# Designing an antibody against an ArnR1-like winged helix-turn-helix protein

The target is a bacterial protein containing an ArnR1-like winged helix-turn-helix domain. Its binding site spans helices, strands and nearby loops, and mixes acidic side chains with nonpolar ones.

Target sequence: MLSRYDILKLISEMNPATLQALYDEISDKDKDGYSLIEELDYLLSQGLIEEYEEKGSIAYKLTEAGIKELEVLGGAVS

The binder is an antibody Fv, made of the variable domains of a heavy chain (HC) and a light chain (LC).

Starting sequences: VH: QVQLVQSGAEVKKPGESVKVSCKASGYNFTNSYIHWVRQAPGQGLEWMGWILALFDIPQYNEKFKGRVTITADKSTSTAYMELSSLRSEDTAVYYCARRKNRDLYWGQGTTVTVSS VL: DIQMTQSPSSLSASVGDRVTITCKASQNINKTVAWYQQKPGKAPKLLISSASSLLSGVPSRFSGSGSGTDFTLTISSLQPEDFATYFCQQSYRIPYTFGQGTKVEIK

Predicted starting complex, target first:
């Protein structure tokens, strides 16, 4: 199951966080391309991530709001 | 450098189908979205659907009720949109567009005319 | 579906005028709005991303603003080449939808 925390965390840890790399990192039971796309579109719409082009491929990075949201969801004080 | 080149104009009769191609170059086609949007003469823009070639699974505007099929051929970097059971109101310019930074960058358009 | 209501549908203005076009979303869409320019017989061209971000190569007389439901495209000093139709578009969720367009005619 893909959670917002899981995706935000993956994006924060990858450099670059390409769409292919994100897809490759989710578990086999969660390898539903629509689920990943739906969650990425939601995070984009909420201003928690930004989409950019890395060597011709779609990639993502956290915004300032996304970093704060990751901290809240993880229960950590960073 | 990035280009979307669409197939040429088509004239069709009601009840027929049309398949428009969109050849992409200058970027990673597989790891990018292609959208399809149409514009009837003197009218606004209407989103038809998109495909992400990586997953080879499209999503559609429900308005077209199974009449539209969007596909991608990764080996040729070409997307296709097929619209079946054509009606006169399907007369429009059909655009493909690639998504970059959530925004659309458009091909030149393909005029499809449906007349009896 | 999210409706994008654009106004005015057309306007006439003189070279040098300040032109304002508005777009209202039927729900909160944050800043997920793009503005396009379309000249007759041509594909739409992207001007403004994310409500206010001006694309490289677009003249600085174009600007965008807004968040939530109300969005504005402004041309600070209209030029002859700005004679075109302008569209807003939401990318908040599918189906993506467009305003009906604003035709700008130069007197």
């Amino acid at each position: 199951m893909l959670s917002r925390y899981d995706i935000l965390k993956l994006i924060s840890e990858m450099n670059p966080a390409t769409l292919q790399a994100l897809y490759d990192e989710i578990s086999d039971k969660d390898k539903d391309g629509y689920s990943l796309i739906e969650e990425l579109d939601y995070l984009l719409s909420q201003g928690l991530i930004e989409e950019y082009e890395e060597k011709g491929s779609i990639a993502y990075k956290l915004t300032e709001a996304g970093i704060k949201e990751l901290e809240v969801l993880g229960g950590a004080v960073s | 450098q990035v280009q979307l080149v669409q197939s040429g104009a088509e004239v069709k009769k009601p009840g027929e189908s049309v398949k428009v191609s969109c050849k992409a170059s200058g970027y990673n086609f597989t790891n990018s979205y292609i959208h399809w949007v149409r514009q009837a003469p003197g009218q606004g823009l209407e989103w038809m659907g998109w495909i992400l070639a990586l997953f080879d699974i499209p999503q559609y505007n429900e308005k077209f009720k199974g009449r539209v099929t969007i596909t991608a051929d990764k080996s040729t970097s070409t997307a296709y949109m097929e619209l079946s059971s054509l009606r006169s109101e399907d007369t429009a310019v059909y655009y493909c567009a690639r998504r970059k930074n959530r925004d659309l960058y458009w091909g030149q358009g393909t005029t499809v005319t449906v007349s009896s | 579906d999210i409706q994008m209501t654009q106004s005015p549908s057309s306007l006439s203005a003189s070279v040098g005028d300040r032109v304002t076009i508005t777009c209202k979303a039927s729900q909160n869409i944050n800043k997920t709005v793009a503005w396009y320019q379309q000249k007759p017989g041509k594909a739409p061209k992207l001007l403004i991303s994310s409500a206010s971000s001006l694309l490289s190569g677009v003249p600085s007389r174009f600007s965008g603003s807004g968040s939530g439901t109300d969005f504005t495209l402004t041309i600070s000093s209209l030029q002859p080449e700005d004679f075109a139709t302008y569209f807003c578009q939401q990318s908040y969720r599918i189906p993506y939808t467009f305003g009906q367009g604003t035709k700008v005619e130069i007197k």

No binder here has been made or tested, so all structures and binding effects are predictions. Binder residues are marked HC or LC, and unmarked residues belong to the target. Numbering runs sequentially along each chain, without an antibody numbering scheme. Each round edits the parent, meaning the best design so far.

## Round 1: HC I57E/R99F

After HC I57E/R99F, does predicted binding go down? Yes, sharply, and the parent is kept.

In the parent, HC I57 in CDR-H2 rests against Y34, and HC R99 in CDR-H3 forms salt bridges with D41 and E51. The variant cannot be placed reliably on the target. Removing a positive charge and adding a negative one plausibly suits this acidic site poorly, but neither edit can be blamed alone.

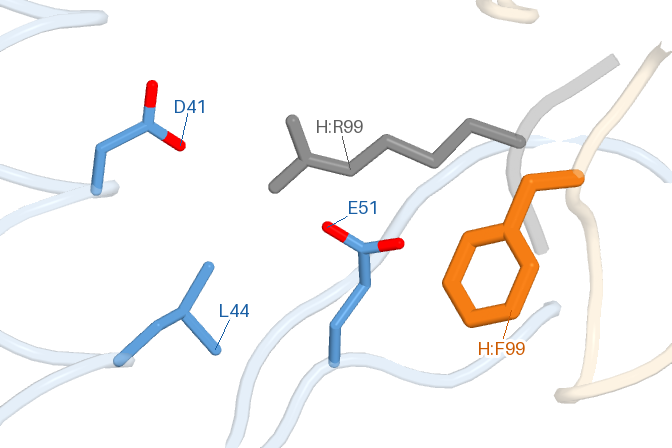
HC R99F overlaid on the parent's pose, with the old side chain gray, the new one orange, and target D41, L44 and E51 blue. The close-ups each come from a single predicted structure, whose polar contacts are dashed; only those that persist from model to model count as bonds in the text.

## Round 2: HC L52F/F55Y

After HC L52F/F55Y, how well does the antibody bind? Less well than before, the prediction says, so both edits are dropped.

These CDR-H2 residues cover a largely nonpolar patch: HC L52 touches L19 and I37, while HC F55 meets Y23, G33 and I37. The variant's pose is uncertain. Extra bulk, an added hydroxyl or both may fit the patch badly.

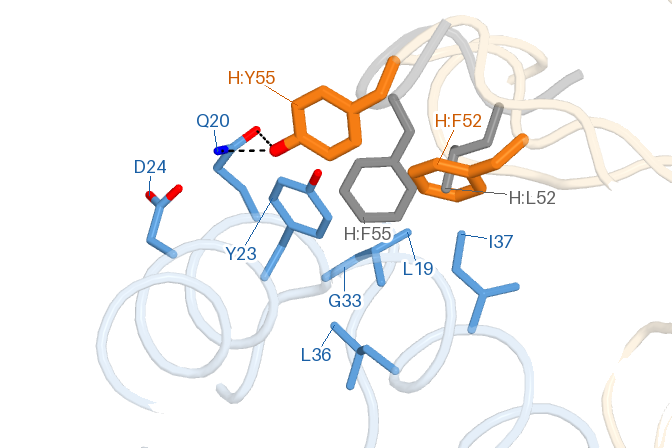
HC L52F/F55Y near target L19, Y23, G33 and I37.

## Round 3: HC Y33F

What's the likely effect of HC Y33F? A loss in predicted binding, so the parent stays.

HC Y33 in CDR-H1 lies against I37 and I58. Phenylalanine keeps the ring and removes only the hydroxyl, yet no dependable pose emerges. The hydroxyl seems to matter, although the parent's contacts do not show why.

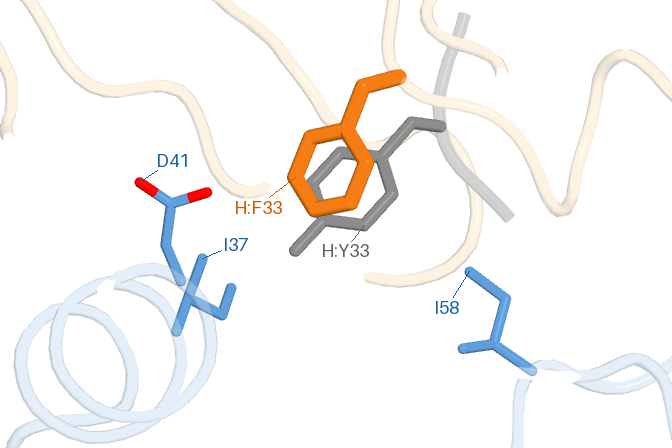
HC Y33F with target I37, D41 and I58.

## Round 4: HC L54F/I57M

Does the HC L54F/I57M variant bind less or more avidly than the parent? About equally, by prediction, and it is not carried forward.

In CDR-H2, HC L54 touches L19 and Q20, whereas phenylalanine touches Q20 and Y23. Methionine at HC 57 keeps isoleucine's contact with Y34. The pair appears to exchange one adequate nonpolar fit for another.

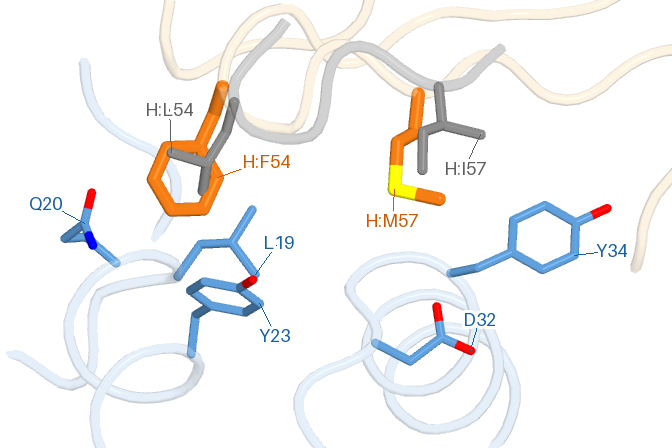
HC L54F/I57M beside target L19, Q20, Y23 and Y34.

## Round 5: HC I57M/R102I

After HC I57M/R102I, does predicted binding fall? No, it stays about level, and the parent is retained.

HC M57 reaches G33 and I37 as well as Y34. In CDR-H3, isoleucine at HC 102 loses arginine's salt bridge to D41 but keeps the L44 contact and the backbone hydrogen bond to E51. Either that bridge contributes little or the added packing offsets its loss.

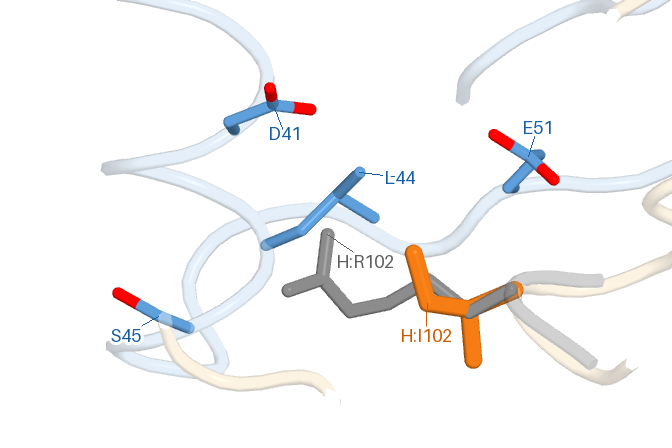
HC R102I with target D41, L44, S45 and E51.

## Round 6: LC Y92G

With LC Y92G, how well is the antibody expected to bind? Less well than before, so the edit is discarded.

LC Y92 in CDR-L3 leans on S45 and hydrogen-bonds to Q46. The variant has no trustworthy pose. Glycine removes the side chain and makes the backbone more flexible, and either effect could account for the loss.

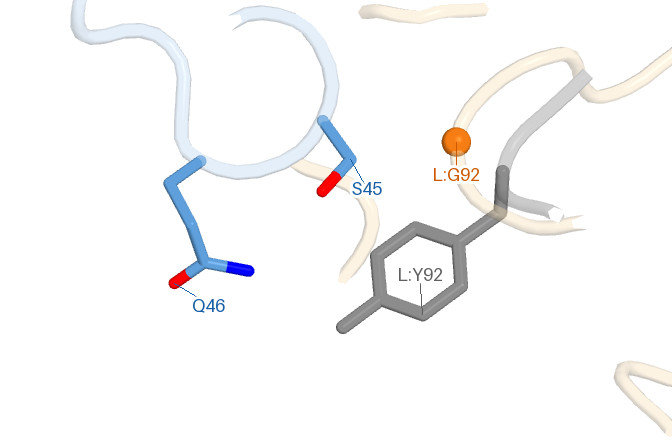
LC Y92G near target S45 and Q46.

## Round 7: HC F55Y

What is HC F55Y likely to do on its own? It lowers predicted binding, and the parent stays.

HC F55 sits against Y23, G33 and I37, and with tyrosine the placement becomes uncertain. A hydroxyl may be hard to accommodate there without a hydrogen-bond partner. This edit could explain the loss in round 2, leaving the effect of HC L52F unknown.

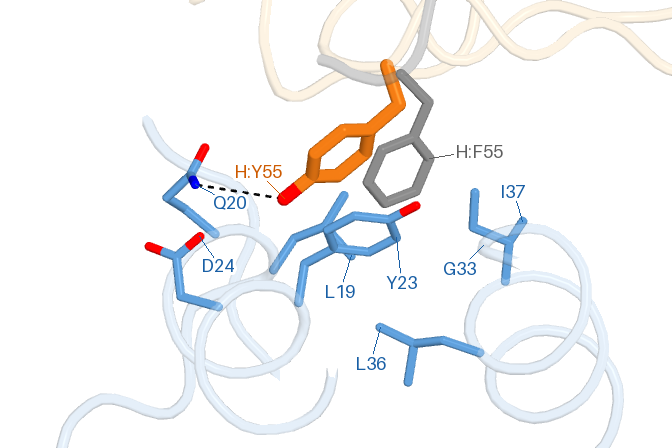
HC F55Y among target Y23, G33 and I37.

## Round 8: HC R99K/LC Y96F

Is HC R99K/LC Y96F predicted to bind less or more avidly than the parent? Far less avidly, so neither edit is kept.

In the parent, HC R99 pairs with D41 and E51, while LC Y96 in CDR-L3 only grazes D41. The variant cannot be positioned with confidence. Lysine keeps the charge but lacks arginine's broad hydrogen-bonding group, which may matter here, though the lost LC hydroxyl could also contribute.

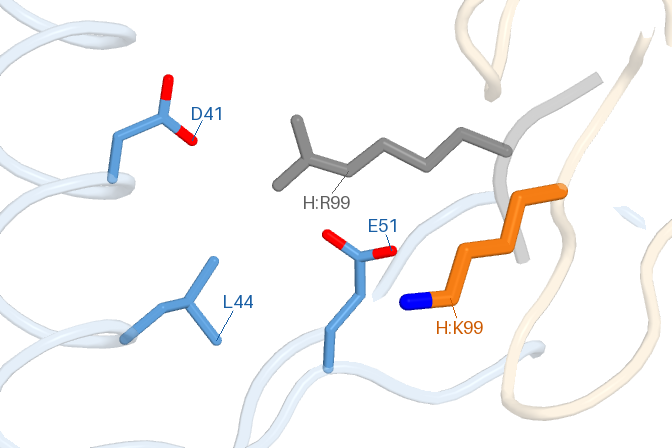
HC R99K overlaid on the parent's pose, with target D41, L44 and E51.

## Round 9: LC Y96K

After LC Y96K, does predicted binding go down? No, it rises greatly, and this variant becomes the parent.

Where tyrosine hardly reaches D41, lysine forms a salt bridge with it. The pose also shifts, and HC Y33 gains a hydrogen bond to D41. In CDR-H1, HC N28 changes how it hydrogen-bonds to the G56 backbone, moves its packing from G56 to I58, and loses its hydrogen bond to S57. Better pairing of the D41 carboxylate is the likeliest source of the gain.

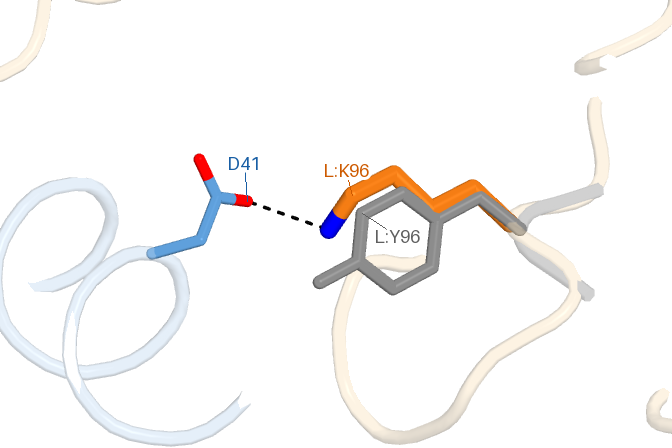
LC Y96K beside target D41, with the old binder overlaid on the new pose.

## Round 10: HC N101I/LC S49N

After HC N101I/LC S49N, how well does the antibody bind? Far less well, according to the prediction, and both edits are dropped.

In the shifted pose, HC N101 in CDR-H3 touches E50 and hydrogen-bonds to the E51 backbone. The framework residue LC S49 bonds to the S45 backbone. No reliable pose is found for the variant. Isoleucine's side chain cannot hydrogen-bond and asparagine may be too long to replace serine, so either could be responsible.

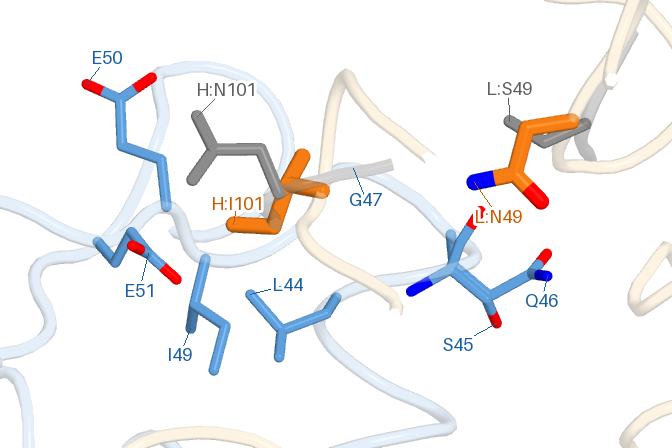
HC N101I/LC S49N overlaid on the parent's pose, near target S45, E50 and E51.

## Round 11: HC N31E/LC S91A

What's the likely effect of HC N31E/LC S91A? A gain in predicted binding, and both edits join the parent.

HC N31 in CDR-H1 hydrogen-bonds to S57. Glutamate keeps that bond, lies against S57 and I58, and adds a hydrogen bond to the I58 backbone. LC 91 in CDR-L3 only brushes Y42 and S45, before and after. Elsewhere, HC Q59 trades contact with Y34 for a hydrogen bond to S35. Glutamate's longer reach is a plausible explanation, but the edits are not tried separately.

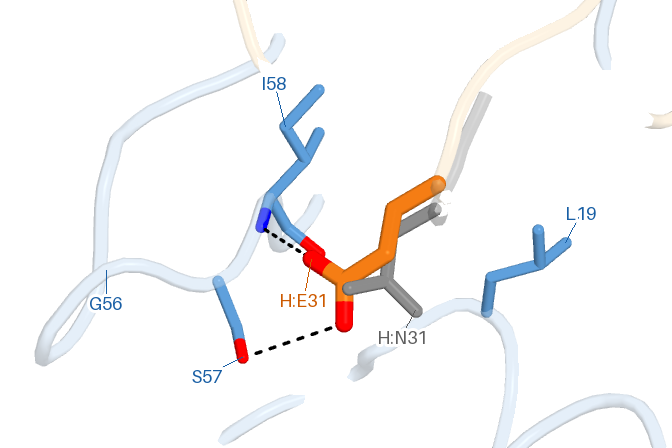
HC N31E with target G56, S57 and I58.

## Round 12: HC Y33F/LC R93Q

Does HC Y33F/LC R93Q bind less or more avidly than the parent? Less avidly, as modelled, so it is set aside.

HC F33 still touches I37 and D41 but loses tyrosine's hydrogen bond to D41. In CDR-L3, LC R93 forms a salt bridge with E39 while sitting near the like-charged R4. Glutamine gives up both and just skims E38. The missing hydroxyl fits round 3, although the lost bridge may also count.

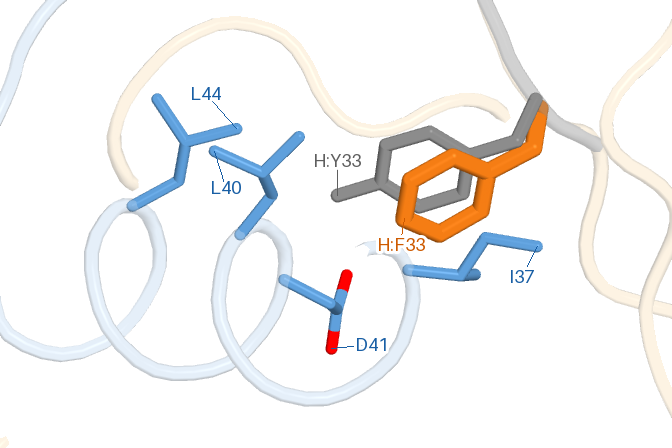
HC Y33F beside target I37, L40, D41 and L44.

## Round 13: LC T32L

Does predicted binding drop after LC T32L? Yes, it does, and threonine stays.

Both side chains at this CDR-L1 position contact Y42 and Q46, while elsewhere HC K100 loses contact with E51. The larger leucine may disturb the fit, but the contacts offer no clear explanation.

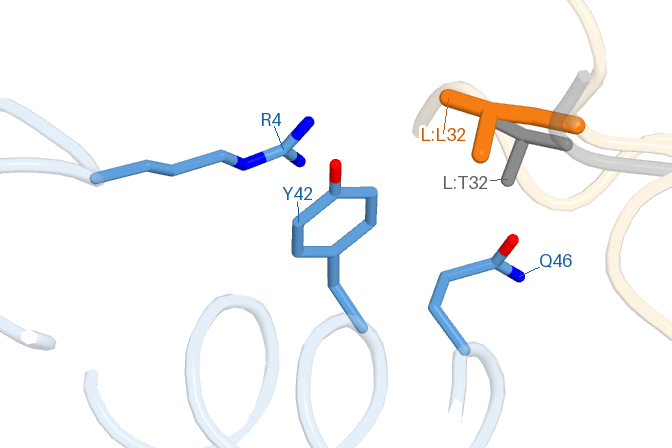
LC T32L near target R4, Y42 and Q46.

## Round 14: HC L52I

With HC L52I, how well is the antibody expected to bind? Less well than before, so leucine is kept.

Both isomers touch L19 and I37. LC S50 gains contact with Q46, and HC Q59 loses its hydrogen bond to S35. Isoleucine branches closer to the backbone, so the result suggests that shape matters here as well as hydrophobicity.

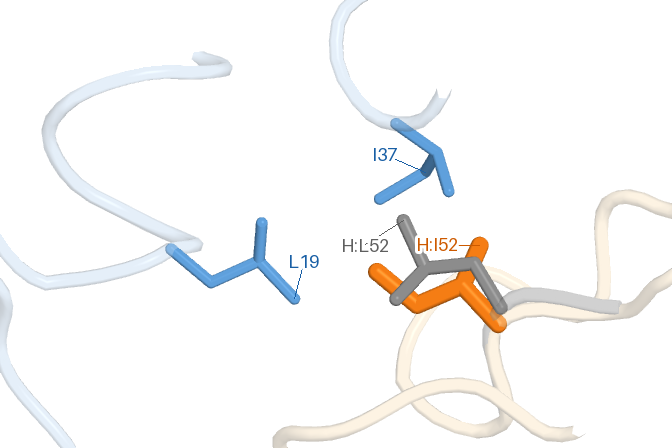
HC L52I with target L19 and I37.

## Round 15: LC I94S

What is LC I94S likely to do? No real change in binding is predicted, and the parent stays.

LC I94 in CDR-L3 rests against E38 and hydrogen-bonds to it through its own backbone. Serine keeps that bond and replaces the packing with a side-chain hydrogen bond. LC K96 gains a salt bridge to E38, while HC Q59 moves from S35 back to Y34. These exchanges appear to balance.

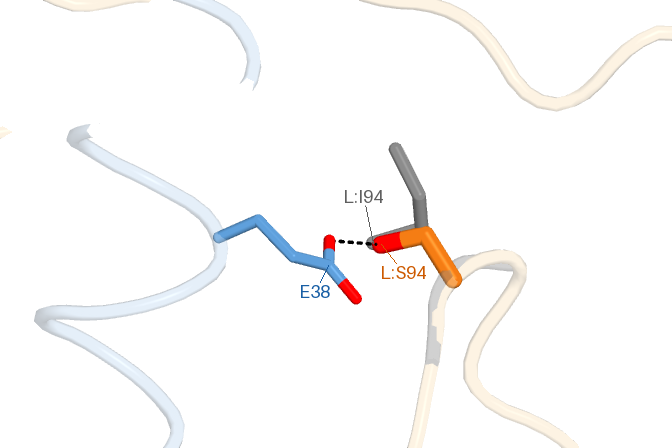
LC I94S beside target E38.

## Round 16: HC R102S/LC Y92H

Is HC R102S/LC Y92H predicted to bind less or more avidly than the parent? Much less avidly, and it is discarded.

HC R102 now lies against G47, whereas serine makes only glancing contact with L44, S45 and G47. LC Y92 has a backbone hydrogen bond to R4, which is lost with histidine, leaving a faint contact with E38. Both smaller residues seem to disengage from the target, and their shares of the loss are unknown.

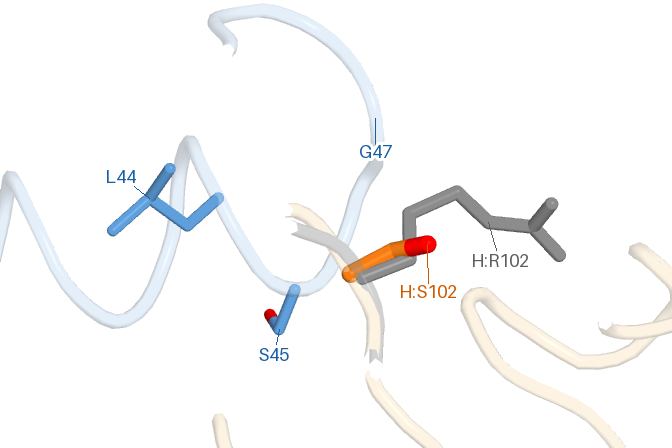
HC R102S near target L44, S45 and G47.

## Round 17: LC I94L/K96L

After LC I94L/K96L, does predicted binding go down? Yes, steeply, so the parent is retained.

In the parent, LC I94 engages E38 and LC K96 pairs with D41. The variant has no dependable pose. Leucine cannot form that salt bridge, and rounds 9 and 15 make this the likelier cause, though LC I94L may contribute.

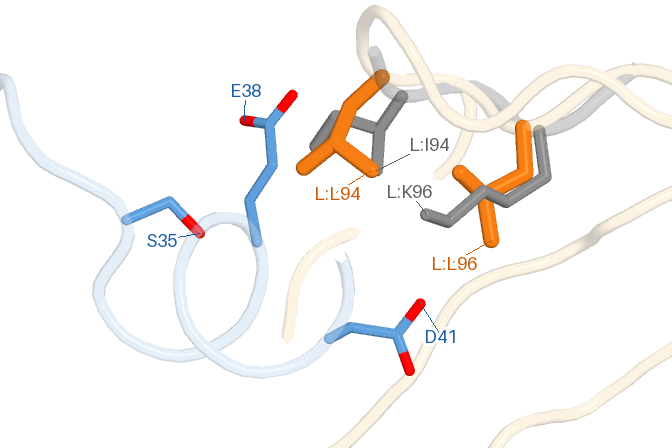
LC I94L/K96L overlaid on the parent's pose, with target S35, E38 and D41.

## Which design comes out best?

The round 11 design, carrying HC N31E and LC S91A/Y96K, is predicted to bind far better than the start. Confidence in its modelled interface is moderate.

Final sequences: VH: QVQLVQSGAEVKKPGESVKVSCKASGYNFTESYIHWVRQAPGQGLEWMGWILALFDIPQYNEKFKGRVTITADKSTSTAYMELSSLRSEDTAVYYCARRKNRDLYWGQGTTVTVSS VL: DIQMTQSPSSLSASVGDRVTITCKASQNINKTVAWYQQKPGKAPKLLISSASSLLSGVPSRFSGSGSGTDFTLTISSLQPEDFATYFCQQAYRIPKTFGQGTKVEIK

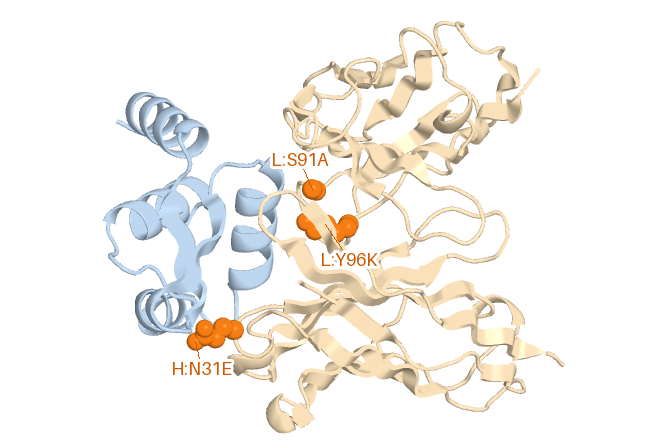
The whole final complex, with the target pale blue, the binder pale orange, and side chains that differ from the start as orange spheres.

## What does this target want from a binder?

Above all, the predictions favor positive charges and hydrogen-bond donors around D41. Lysine at LC 96 is the only edit to improve predicted binding on its own, and it shares that carboxylate with HC R99, HC Y33 and HC H35.

On the patch formed by L19, Y23 and I37, they favor nonpolar side chains of a particular shape: leucine at HC 52 and phenylalanine at HC 55. Glutamate at HC 31, reaching S57 and I58, is favored together with alanine at LC 91. There is some latitude for serine at LC 94, and for the paired nonpolar replacements tried at HC 54, HC 57 and HC 102.

The predictions argue against removing the HC Y33 hydroxyl, adding one to HC F55, or putting leucine at LC 32. Glycine at LC 92 is also unfavorable in the starting design. The largest predicted losses come from paired edits that replace HC R99 or LC K96, alter the backbone-binding HC N101 and LC S49, or shrink HC R102 and LC Y92 together, so those residues are safest left in place.